Engineer: The target is an Arc-like DNA binding domain-containing protein from Spirochaetales, possibly just one domain of it. The site is a mostly helical surface with an adjoining loop.

Target sequence: MKEKKKLRTIQIPEWMDDAVFELAVKNKRSINEEIEFLVEAAVRSYTARKEANGPAAVLPETMLDGSRI

Starting antibody Fv: VH: QVQLVQSGAEVKKPGSSVKVSCKASGYTFTKSFMNWVRQAPGQGLEWMGRILPYFGATDYNGKFKGRVTITADKSTSTAYMELSSLRSEDTAVYYCARLPTRSDTFDYWGQGTLVTVSS VL: DIVMTQTPLSLPVTPGEPASISCRSSKSLLFSEGITMLYWYLQKPGQSPQLLIYQLSNRASGVPDRFSGSGSGTDFTLKISRVEAEDVGVYYCAQKLSLPHTFGGGTKVEIK

Predicted complex (target, then binder):
């Protein structure tokens, strides 16, 4: 049985949209399928960090971009 | 306004390596793919690879079997292409290019760098 | 790798007359509805390549409307409605659907 899907609309920077398009082409998925894949991967990564690091793991933007200095 | 300025021509011996630079200005260097394309004398165009400097993510043409390394220096807005184990058939003009994207359908090419491989 | 085949290899033209260049891909270049990953470039003598047509039929900025691209999933055509002297050079088709990106062998357009 296919999962039900809910539509969400977001705005992202143009350069990020360009990168997502290139990934969709490379991975031979539609743009929507690539976004879904990337979101699932991010949620999985976040959940794995929370299990490893305990209940305090909220991922600030600086941690997601590899915090500089 | 956008400029891609490449390093000068080089003459190399077989078996050595070459590193071509491409300095970008007039756009946000880190947030666009930089591509490398070569053209042997009297021949067509051959895509070598690309980098997205923000992430350091690269894609390579497998034809070169790991002889190509593409890097970027974000602090100087400069991309590099290094080709190792040079052969005479690597004699070509090497271009860097910011190819069109969904957000910007204009392309920008460097002036080309002639690399001559001869004994 | 997707093979791109261009014909003719050489195309002598008379200024003011139409010209047509053919390109064929070994696989469909259709990515998604309305997006065909086929590109046309012109390399004028002594210059770097420059984009003419992106995604099958869209003219790049500054490209005259005498240039048009058309085609289907594997068969593509670049047309020049009235060739001008400045149009001489080598024309390349290219695909960006699959890595590595690949180019056709080129079509040299020159004045008769």
């Amino acid at each position: 049985m296919k999962e039900k899907k809910k539509l969400r609309t977001i705005q992202i920077p143009e350069w990020m949209d360009d990168a997502v398009f290139e990934l969709a082409v490379k991975n031979k998925r539609s743009i929507n399928e690539e976004i879904e894949f990337l979101v699932e991967a991010a949620v999985r990564s976040y959940t794995a960090r929370k299990e490893a690091n305990g209940p305090a793991a909220v991922l600030p933007e600086t941690m997601l971009d590899g915090s500089r200095i | 306004q956008v400029q891609l300025v490449q390093s000068g021509a080089e003459v190399k011996k077989p078996g050595s390596s070459v590193k071509v630079s491409c300095k970008a200005s007039g756009y946000t260097f880190t947030k666009s793919f930089m591509n490398w394309v070569r053209q042997a004398p009297g021949q067509g165009l051959e895509w070598m690879g690309r980098i997205l400097p923000y992430f350091g993510a690269t894609d390579y043409n497998g034809k070169f079997k790991g002889r190509v390394t593409i890097t970027a220096d974000k602090s100087t807005s400069t991309a590099y292409m290094e080709l190792s184990s040079l052969r005479s058939e690597d004699t070509a003009v090497y271009y860097c290019a910011r190819l069109p994207t969904r957000s910007d359908t204009f392309d920008y090419w460097g002036q080309g760098t002639l690399v001559t491989v001869s004994s | 790798d997707i093979v791109m085949t261009q014909t003719p290899l050489s195309l002598p033209v008379t200024p003011g007359e139409p010209a047509s260049i053919s390109c064929r891909s070994s696989k469909s270049l259709l990515f998604s509805e309305g997006i065909t990953m086929l590109y046309w470039y012109l390399q004028k003598p002594g210059q770097s390549p420059q984009l003419l047509i992106y995604q099958l039929s869209n003219r790049a900025s500054g490209v005259p409307d005498r240039f048009s691209g058309s085609g289907s999933g594997t068969d593509f055509t670049l047309k020049i409605s009235r060739v001008e002297a400045e149009d001489v050079g080598v024309y390349y088709c290219a695909q960006k659907l699959s890595l590595p990106h690949t180019f056709g062998g080129g079509t040299k357009v020159e004045i008769k």

Analyst: Structures and binding effects here are all predictions, not measurements. Numbering is sequential along each chain. Antibody residues are marked heavy or light, and the rest are the target's. The best design so far is the template for each mutant.

Engineer: Will heavy A57L + S103H let the binder engage the target more strongly?

Analyst: Yes, more strongly, by prediction, so this becomes the template. Heavy Leu57 grazes Leu23, where alanine had no steady contact. Heavy Ser103 touched Glu14 and hydrogen-bonded to Asp18; histidine lies against Glu14, Asp17 and Asp18, bonding to Asp17. Either mutation could be responsible.

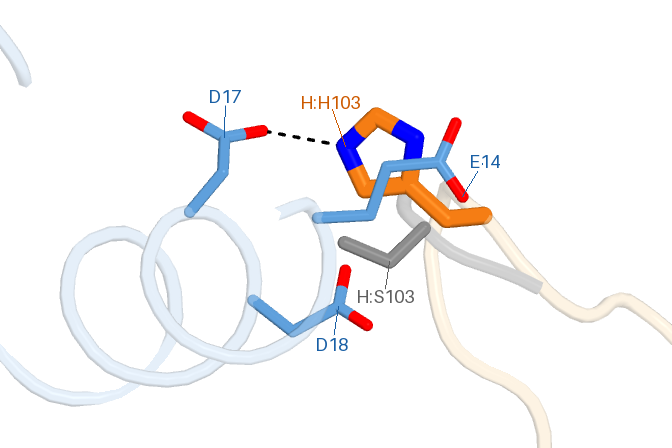
Heavy S103H beside Glu14, Asp17 and Asp18, with the old side chain gray, the new orange and target residues blue. The close-ups each come from a single predicted structure, whose polar contacts are dashed; the text follows the consensus of the predictions, so the two can differ.

Engineer: What's the effect of heavy K31Y + H103S + light K96R?

Analyst: Neutral, as modelled. Heavy Tyr31 keeps lysine's Trp15 contact, and light Arg96 still only brushes Val25. Heavy Ser103 trades the Asp17 bond for bonds to Asp18, so histidine appears dispensable in this combination.

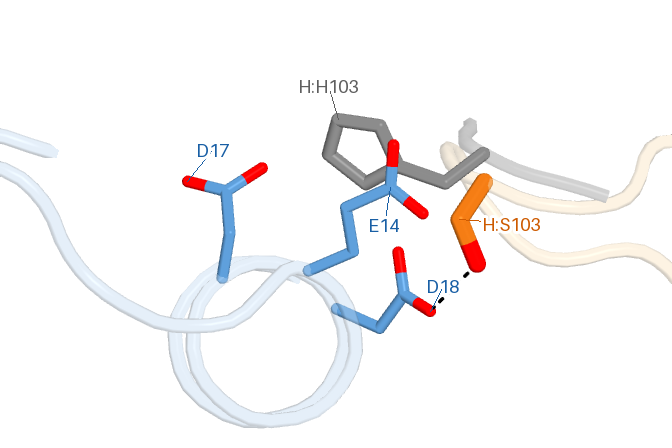
Heavy H103S near Glu14, Asp17 and Asp18.

Engineer: Would heavy F33L + light S32R + L97V hurt the binder's grip?

Analyst: Yes, predicted binding weakens. Light Arg32 keeps serine's Ser30 contact and adds Arg29 and a Glu33 salt bridge. Heavy Leu33 still meets Glu22, and light Val97 still skims Val25, so the contacts don't explain the loss.

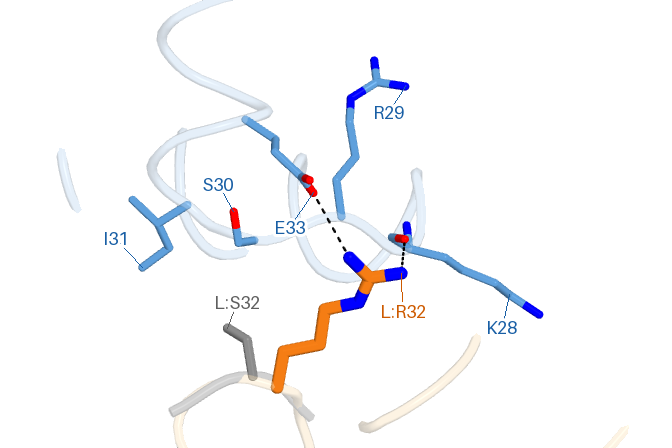
Light S32R with Lys28, Arg29, Ser30, Ile31 and Glu33.

Engineer: Will heavy F55Y + T101S + light L97F strengthen engagement?

Analyst: No, it is predicted to weaken. Heavy Tyr55 retains Trp15, and heavy Ser101 retains the Asp18 bond. Light Phe97 grazes Lys28 as well as Val25, while light Ser98 loses its Lys28 hydrogen bond, a possible cost.

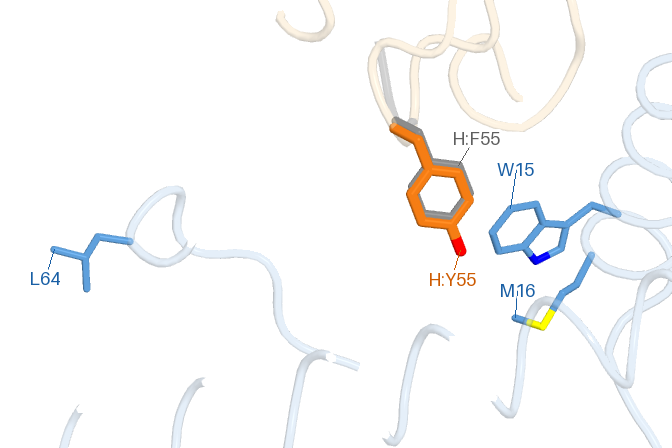
Heavy F55Y with Trp15, Met16 and Leu64.

Engineer: What's the effect of heavy K31H + R102L?

Analyst: Neutral, by prediction. Heavy His31 stays on Trp15. Heavy Leu102 rests against Phe21 as arginine did and adds a backbone hydrogen bond with Asp18, suggesting that this position needs no charge.

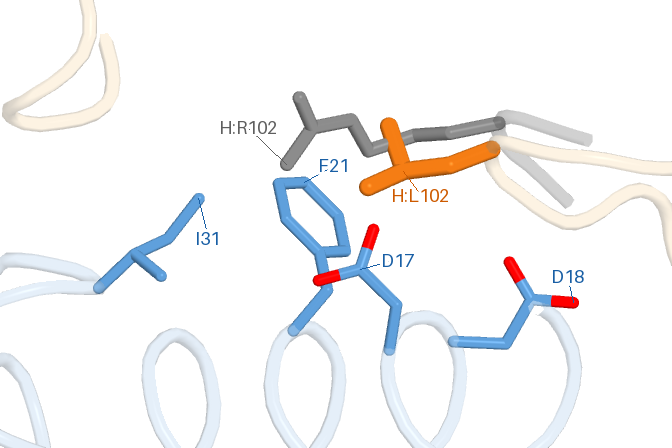
Heavy R102L with Asp17, Asp18, Phe21 and Ile31.

Engineer: Would heavy R50E + F55L hurt the grip?

Analyst: Yes, modelled binding weakens. Heavy Arg50's salt bridge with Glu22 gives way to two neighboring negative charges, which probably repel. Heavy Leu55 still touches Trp15, though losing the ring may also matter.

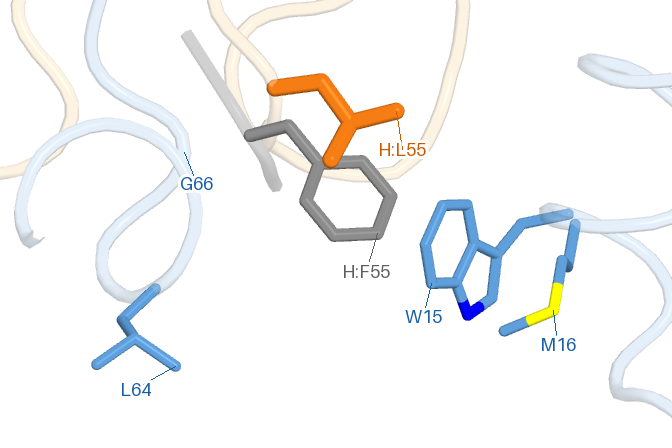
Heavy F55L with Trp15, Met16, Leu64 and Gly66.

Engineer: Will heavy F33H + H103M make engagement stronger?

Analyst: No, weaker, as computed. Heavy His33 keeps the Glu22 contact with a more polar ring. Heavy Met103 keeps Glu14 and Asp18 but lets go of Asp17, and its side chain cannot donate a hydrogen bond to these acids. Either could contribute.

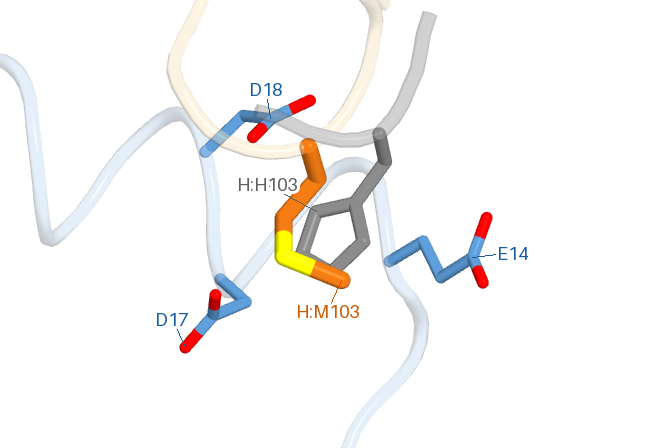
Heavy H103M beside Glu14, Asp17 and Asp18.

Engineer: What's the effect of heavy D59L + R102I + light S98T?

Analyst: Strongly negative, by prediction, and the binder shifts position. Heavy Leu59 touches Glu22 and Lys26 but forfeits aspartate's Lys26 salt bridge. Heavy Ile102 adds Asp18 and Glu22 to its Phe21 contact, while light Thr98 loses Lys28 and heavy Thr101 loses Asp18. The extra packing apparently cannot replace those polar links.

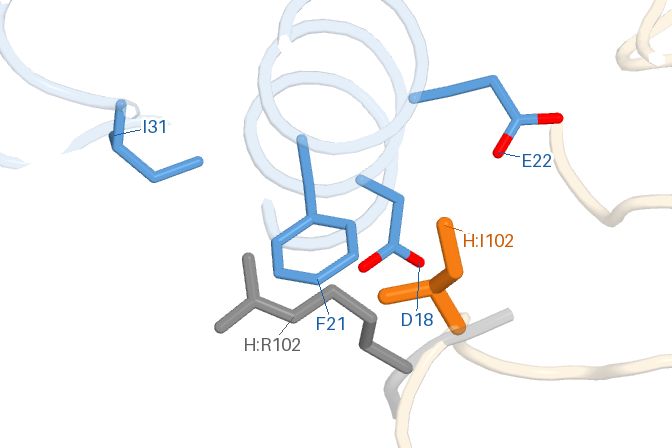
Heavy R102I with Asp18, Phe21, Glu22 and Ile31.

Engineer: Would heavy R102L + light K96R + L97N hurt the grip?

Analyst: No, predicted binding improves, and this becomes the template. Heavy Leu102 keeps Phe21 and gains the backbone bond with Asp18. Light Arg96 forms a salt bridge with Glu22, where lysine merely brushed Val25, and light Asn97 grazes Lys28 besides Val25. The first two mutations each appeared in neutral mutants without this bridge, so the combination may matter.

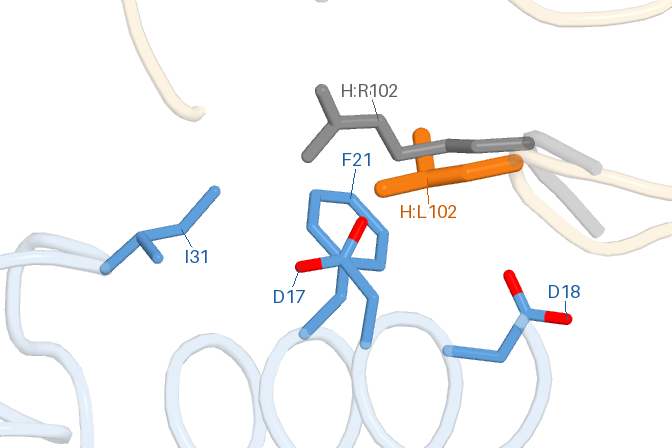
Heavy R102L with Asp17, Asp18, Phe21 and Ile31.

Engineer: Will heavy F33V + H103Y + light N97V strengthen engagement?

Analyst: No, it is predicted to be far weaker. Heavy Tyr103 loses histidine's bonds and scarcely reaches Asp17 and Asp18, perhaps being too bulky. Heavy Val33 still meets Glu22, and light Val97 brushes only Val25. Elsewhere, heavy Asp104 comes near the like-charged Asp18.

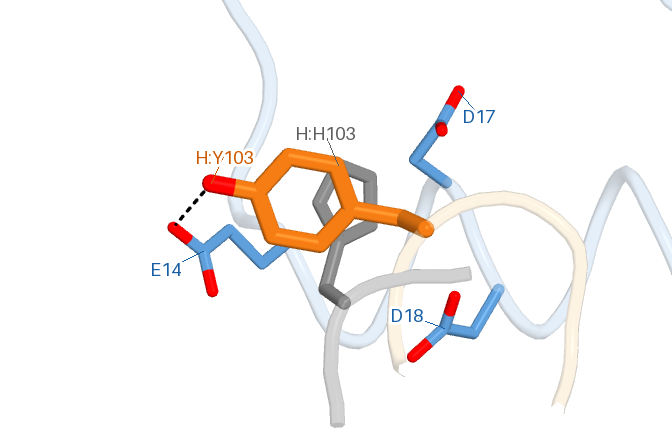
Heavy H103Y beside Glu14, Asp17 and Asp18.

Engineer: What's the effect of heavy K31H + light F31Y + H101Y?

Analyst: Neutral, as modelled. Heavy His31 keeps Trp15. Light Tyr31 retains Phe21, Ala24 and Val25 and hydrogen-bonds to the backbone of Arg29 and Ile31. Light Tyr101 bonds to Glu22, where histidine had no steady contact. New hydrogen bonds may only replace ones made with water.

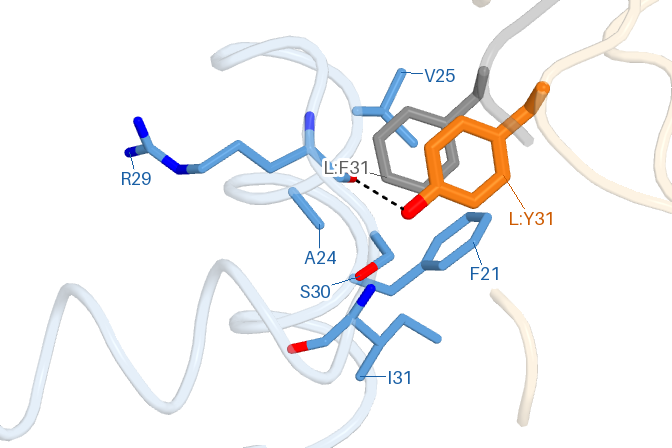
Light F31Y with Phe21, Ala24, Val25, Arg29, Ser30 and Ile31.

Engineer: Would heavy K31H + G56D + light H101Y hurt the grip?

Analyst: No, predicted binding holds steady. Heavy His31 stays on Trp15, and light Tyr101 again bonds to Glu22. Heavy Asp56 gives up glycine's faint contact with Glu61, which seems peripheral.

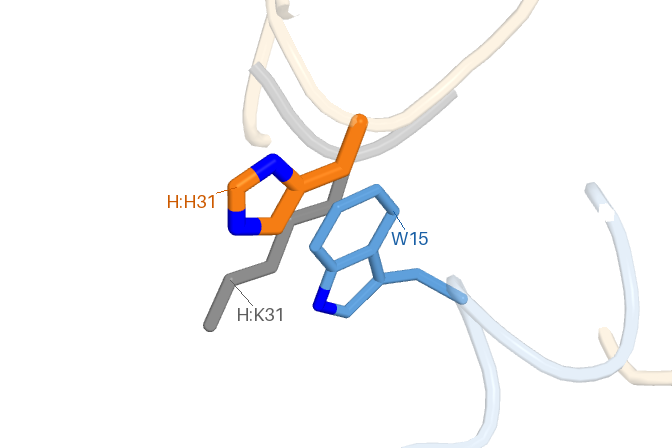
Heavy K31H beside Trp15.

Engineer: Will heavy L102G + light M37L + S98V strengthen engagement?

Analyst: No, modelled binding weakens. Heavy Gly102 keeps the Asp18 backbone bond but has no side chain to cover Phe21, which light Ile35 also leaves. Light Leu37 adds Val25 to methionine's Phe21 contact. Light Val98 lacks the hydroxyl that bonded to Lys28. Both the lost packing and the lost bond are plausible costs.

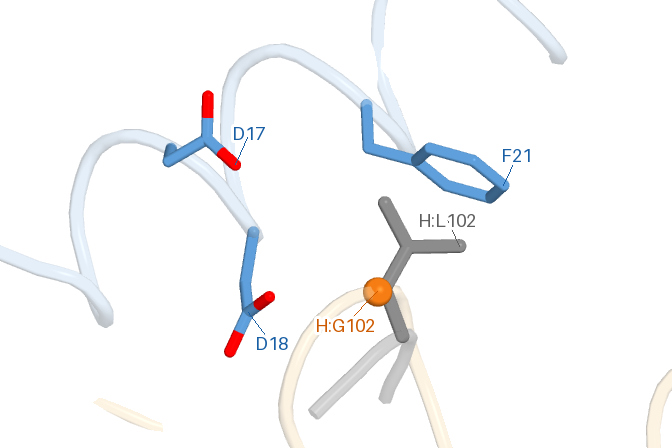
Heavy L102G with Asp17, Asp18 and Phe21.

Engineer: What's the effect of heavy F33R + F55Y?

Analyst: Strongly negative, by prediction. Heavy Arg33 lies against Glu22 without a salt bridge, and heavy Tyr55 stays on Trp15. The unchanged contacts don't explain the drop, though every mutant replacing either phenylalanine has fared worse.

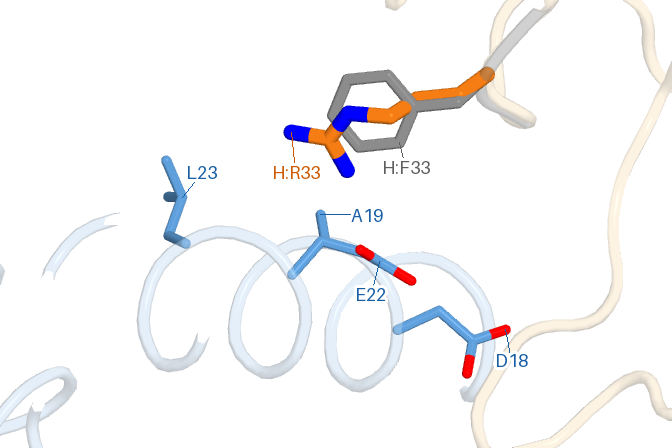
Heavy F33R with Asp18, Ala19, Glu22 and Leu23.

Engineer: Would light L30A + F31Y hurt the grip?

Analyst: No, binding is expected to hold. Light position 30 has no steady contact before or after. Light Tyr31 again keeps Phe21, Ala24 and Val25 and bonds to the backbone of Arg29 and Ile31, so either ring seems acceptable.

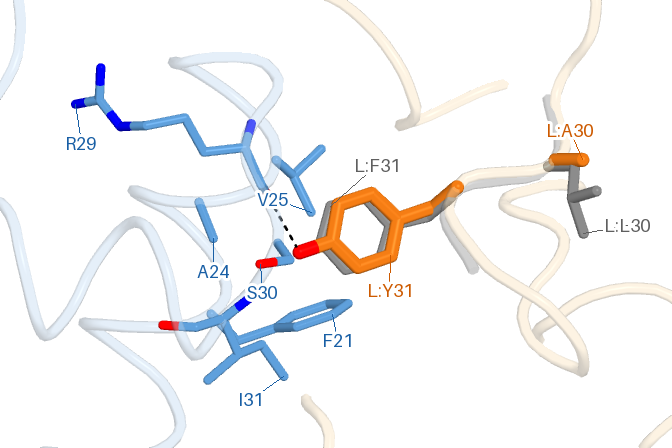
Light L30A + F31Y with Phe21, Ala24, Val25, Arg29, Ser30 and Ile31.

Engineer: Will heavy L57E + light F31D strengthen engagement?

Analyst: No, it is predicted to be far weaker, with no reliable placement on the target. Heavy Leu57 only grazed Leu23 and Lys26, whereas light Phe31 covered Phe21, Ala24, Val25 and Ile31. A charge probably suits that hydrophobic patch poorly, but the two mutations can't be separated.

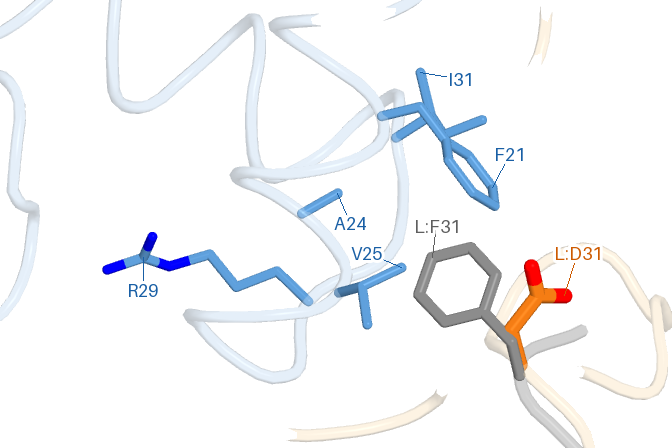
Light F31D laid onto the template's pose, with Phe21, Ala24, Val25, Arg29 and Ile31.

Engineer: What's the effect of heavy K31R + R50F + light L99P?

Analyst: Negative, as computed, with a shifted pose. Heavy Arg31 keeps Trp15, and light Pro99 adds Val25 to leucine's Lys26 contact. Heavy Phe50 touches Glu22 but cannot pair with its charge, and light Ser98 loses Lys28. Those missing polar links may explain the decline.

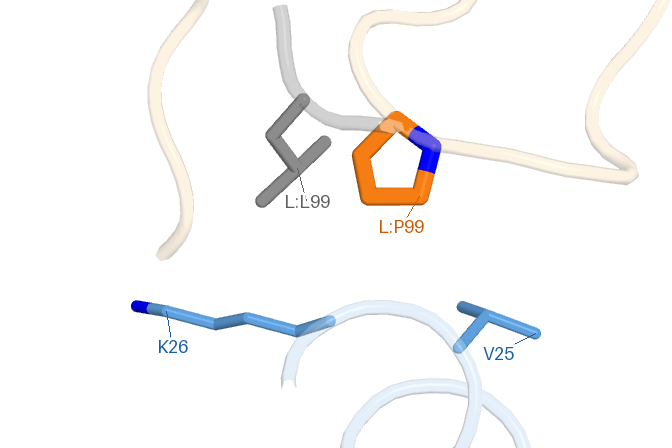
Light L99P beside Val25 and Lys26.

Engineer: Would heavy K31H + light M37L hurt the grip?

Analyst: No, predicted binding holds steady. Heavy His31 keeps Trp15, and light Leu37 keeps Phe21 while adding Val25. This suggests the earlier loss involving light M37L came from its companions, heavy L102G or light S98V.

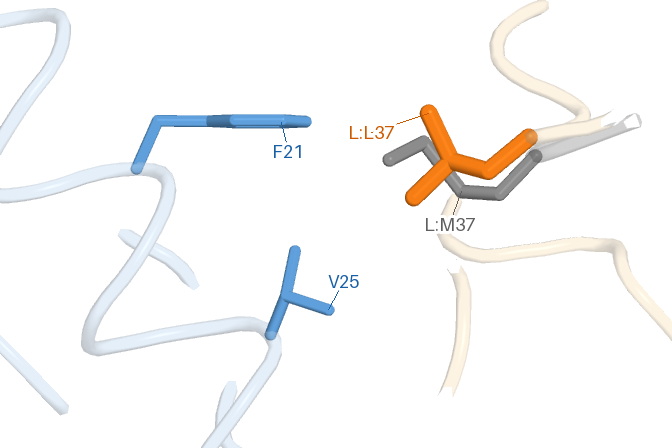
Light M37L beside Phe21 and Val25.

Engineer: Which design is best overall?

Analyst: The one carrying heavy A57L + R102L + S103H + light K96R + L97N. Its predicted binding is far better than the start's, with moderate confidence in the interface.

Final sequence: VH: QVQLVQSGAEVKKPGSSVKVSCKASGYTFTKSFMNWVRQAPGQGLEWMGRILPYFGLTDYNGKFKGRVTITADKSTSTAYMELSSLRSEDTAVYYCARLPTLHDTFDYWGQGTLVTVSS VL: DIVMTQTPLSLPVTPGEPASISCRSSKSLLFSEGITMLYWYLQKPGQSPQLLIYQLSNRASGVPDRFSGSGSGTDFTLKISRVEAEDVGVYYCAQRNSLPHTFGGGTKVEIK

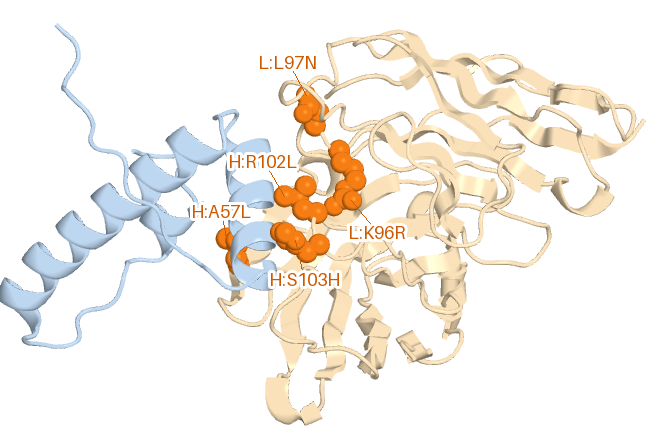
The final complex, with the target pale blue, the binder pale orange and side chains differing from the start as orange spheres.

Engineer: What does this target want from a binder?

Analyst: The predictions favor hydrophobic packing alongside matched charges, though mutations always came in groups, so individual roles are inferred. The patch around Phe21 suits an aromatic ring at light 31, supported by light Ile35, methionine or leucine at light 37, and heavy Leu102. Heavy Tyr54 and Phe55 cover Trp15, where heavy 31 tolerates several side chains.

Glu22 favors positive partners at heavy 50 and light 96, with heavy Phe33 against it. Lys26 pairs with heavy Asp59 and Lys28 with light Ser98, while Asp17 and Asp18 suit hydrogen-bonding residues such as heavy Thr101 and His103.

The predictions argue against putting acids near Glu22 or the hydrophobic patch, trading polar links for extra packing, stripping the side chain from heavy 102, and replacing heavy Phe33 or Phe55.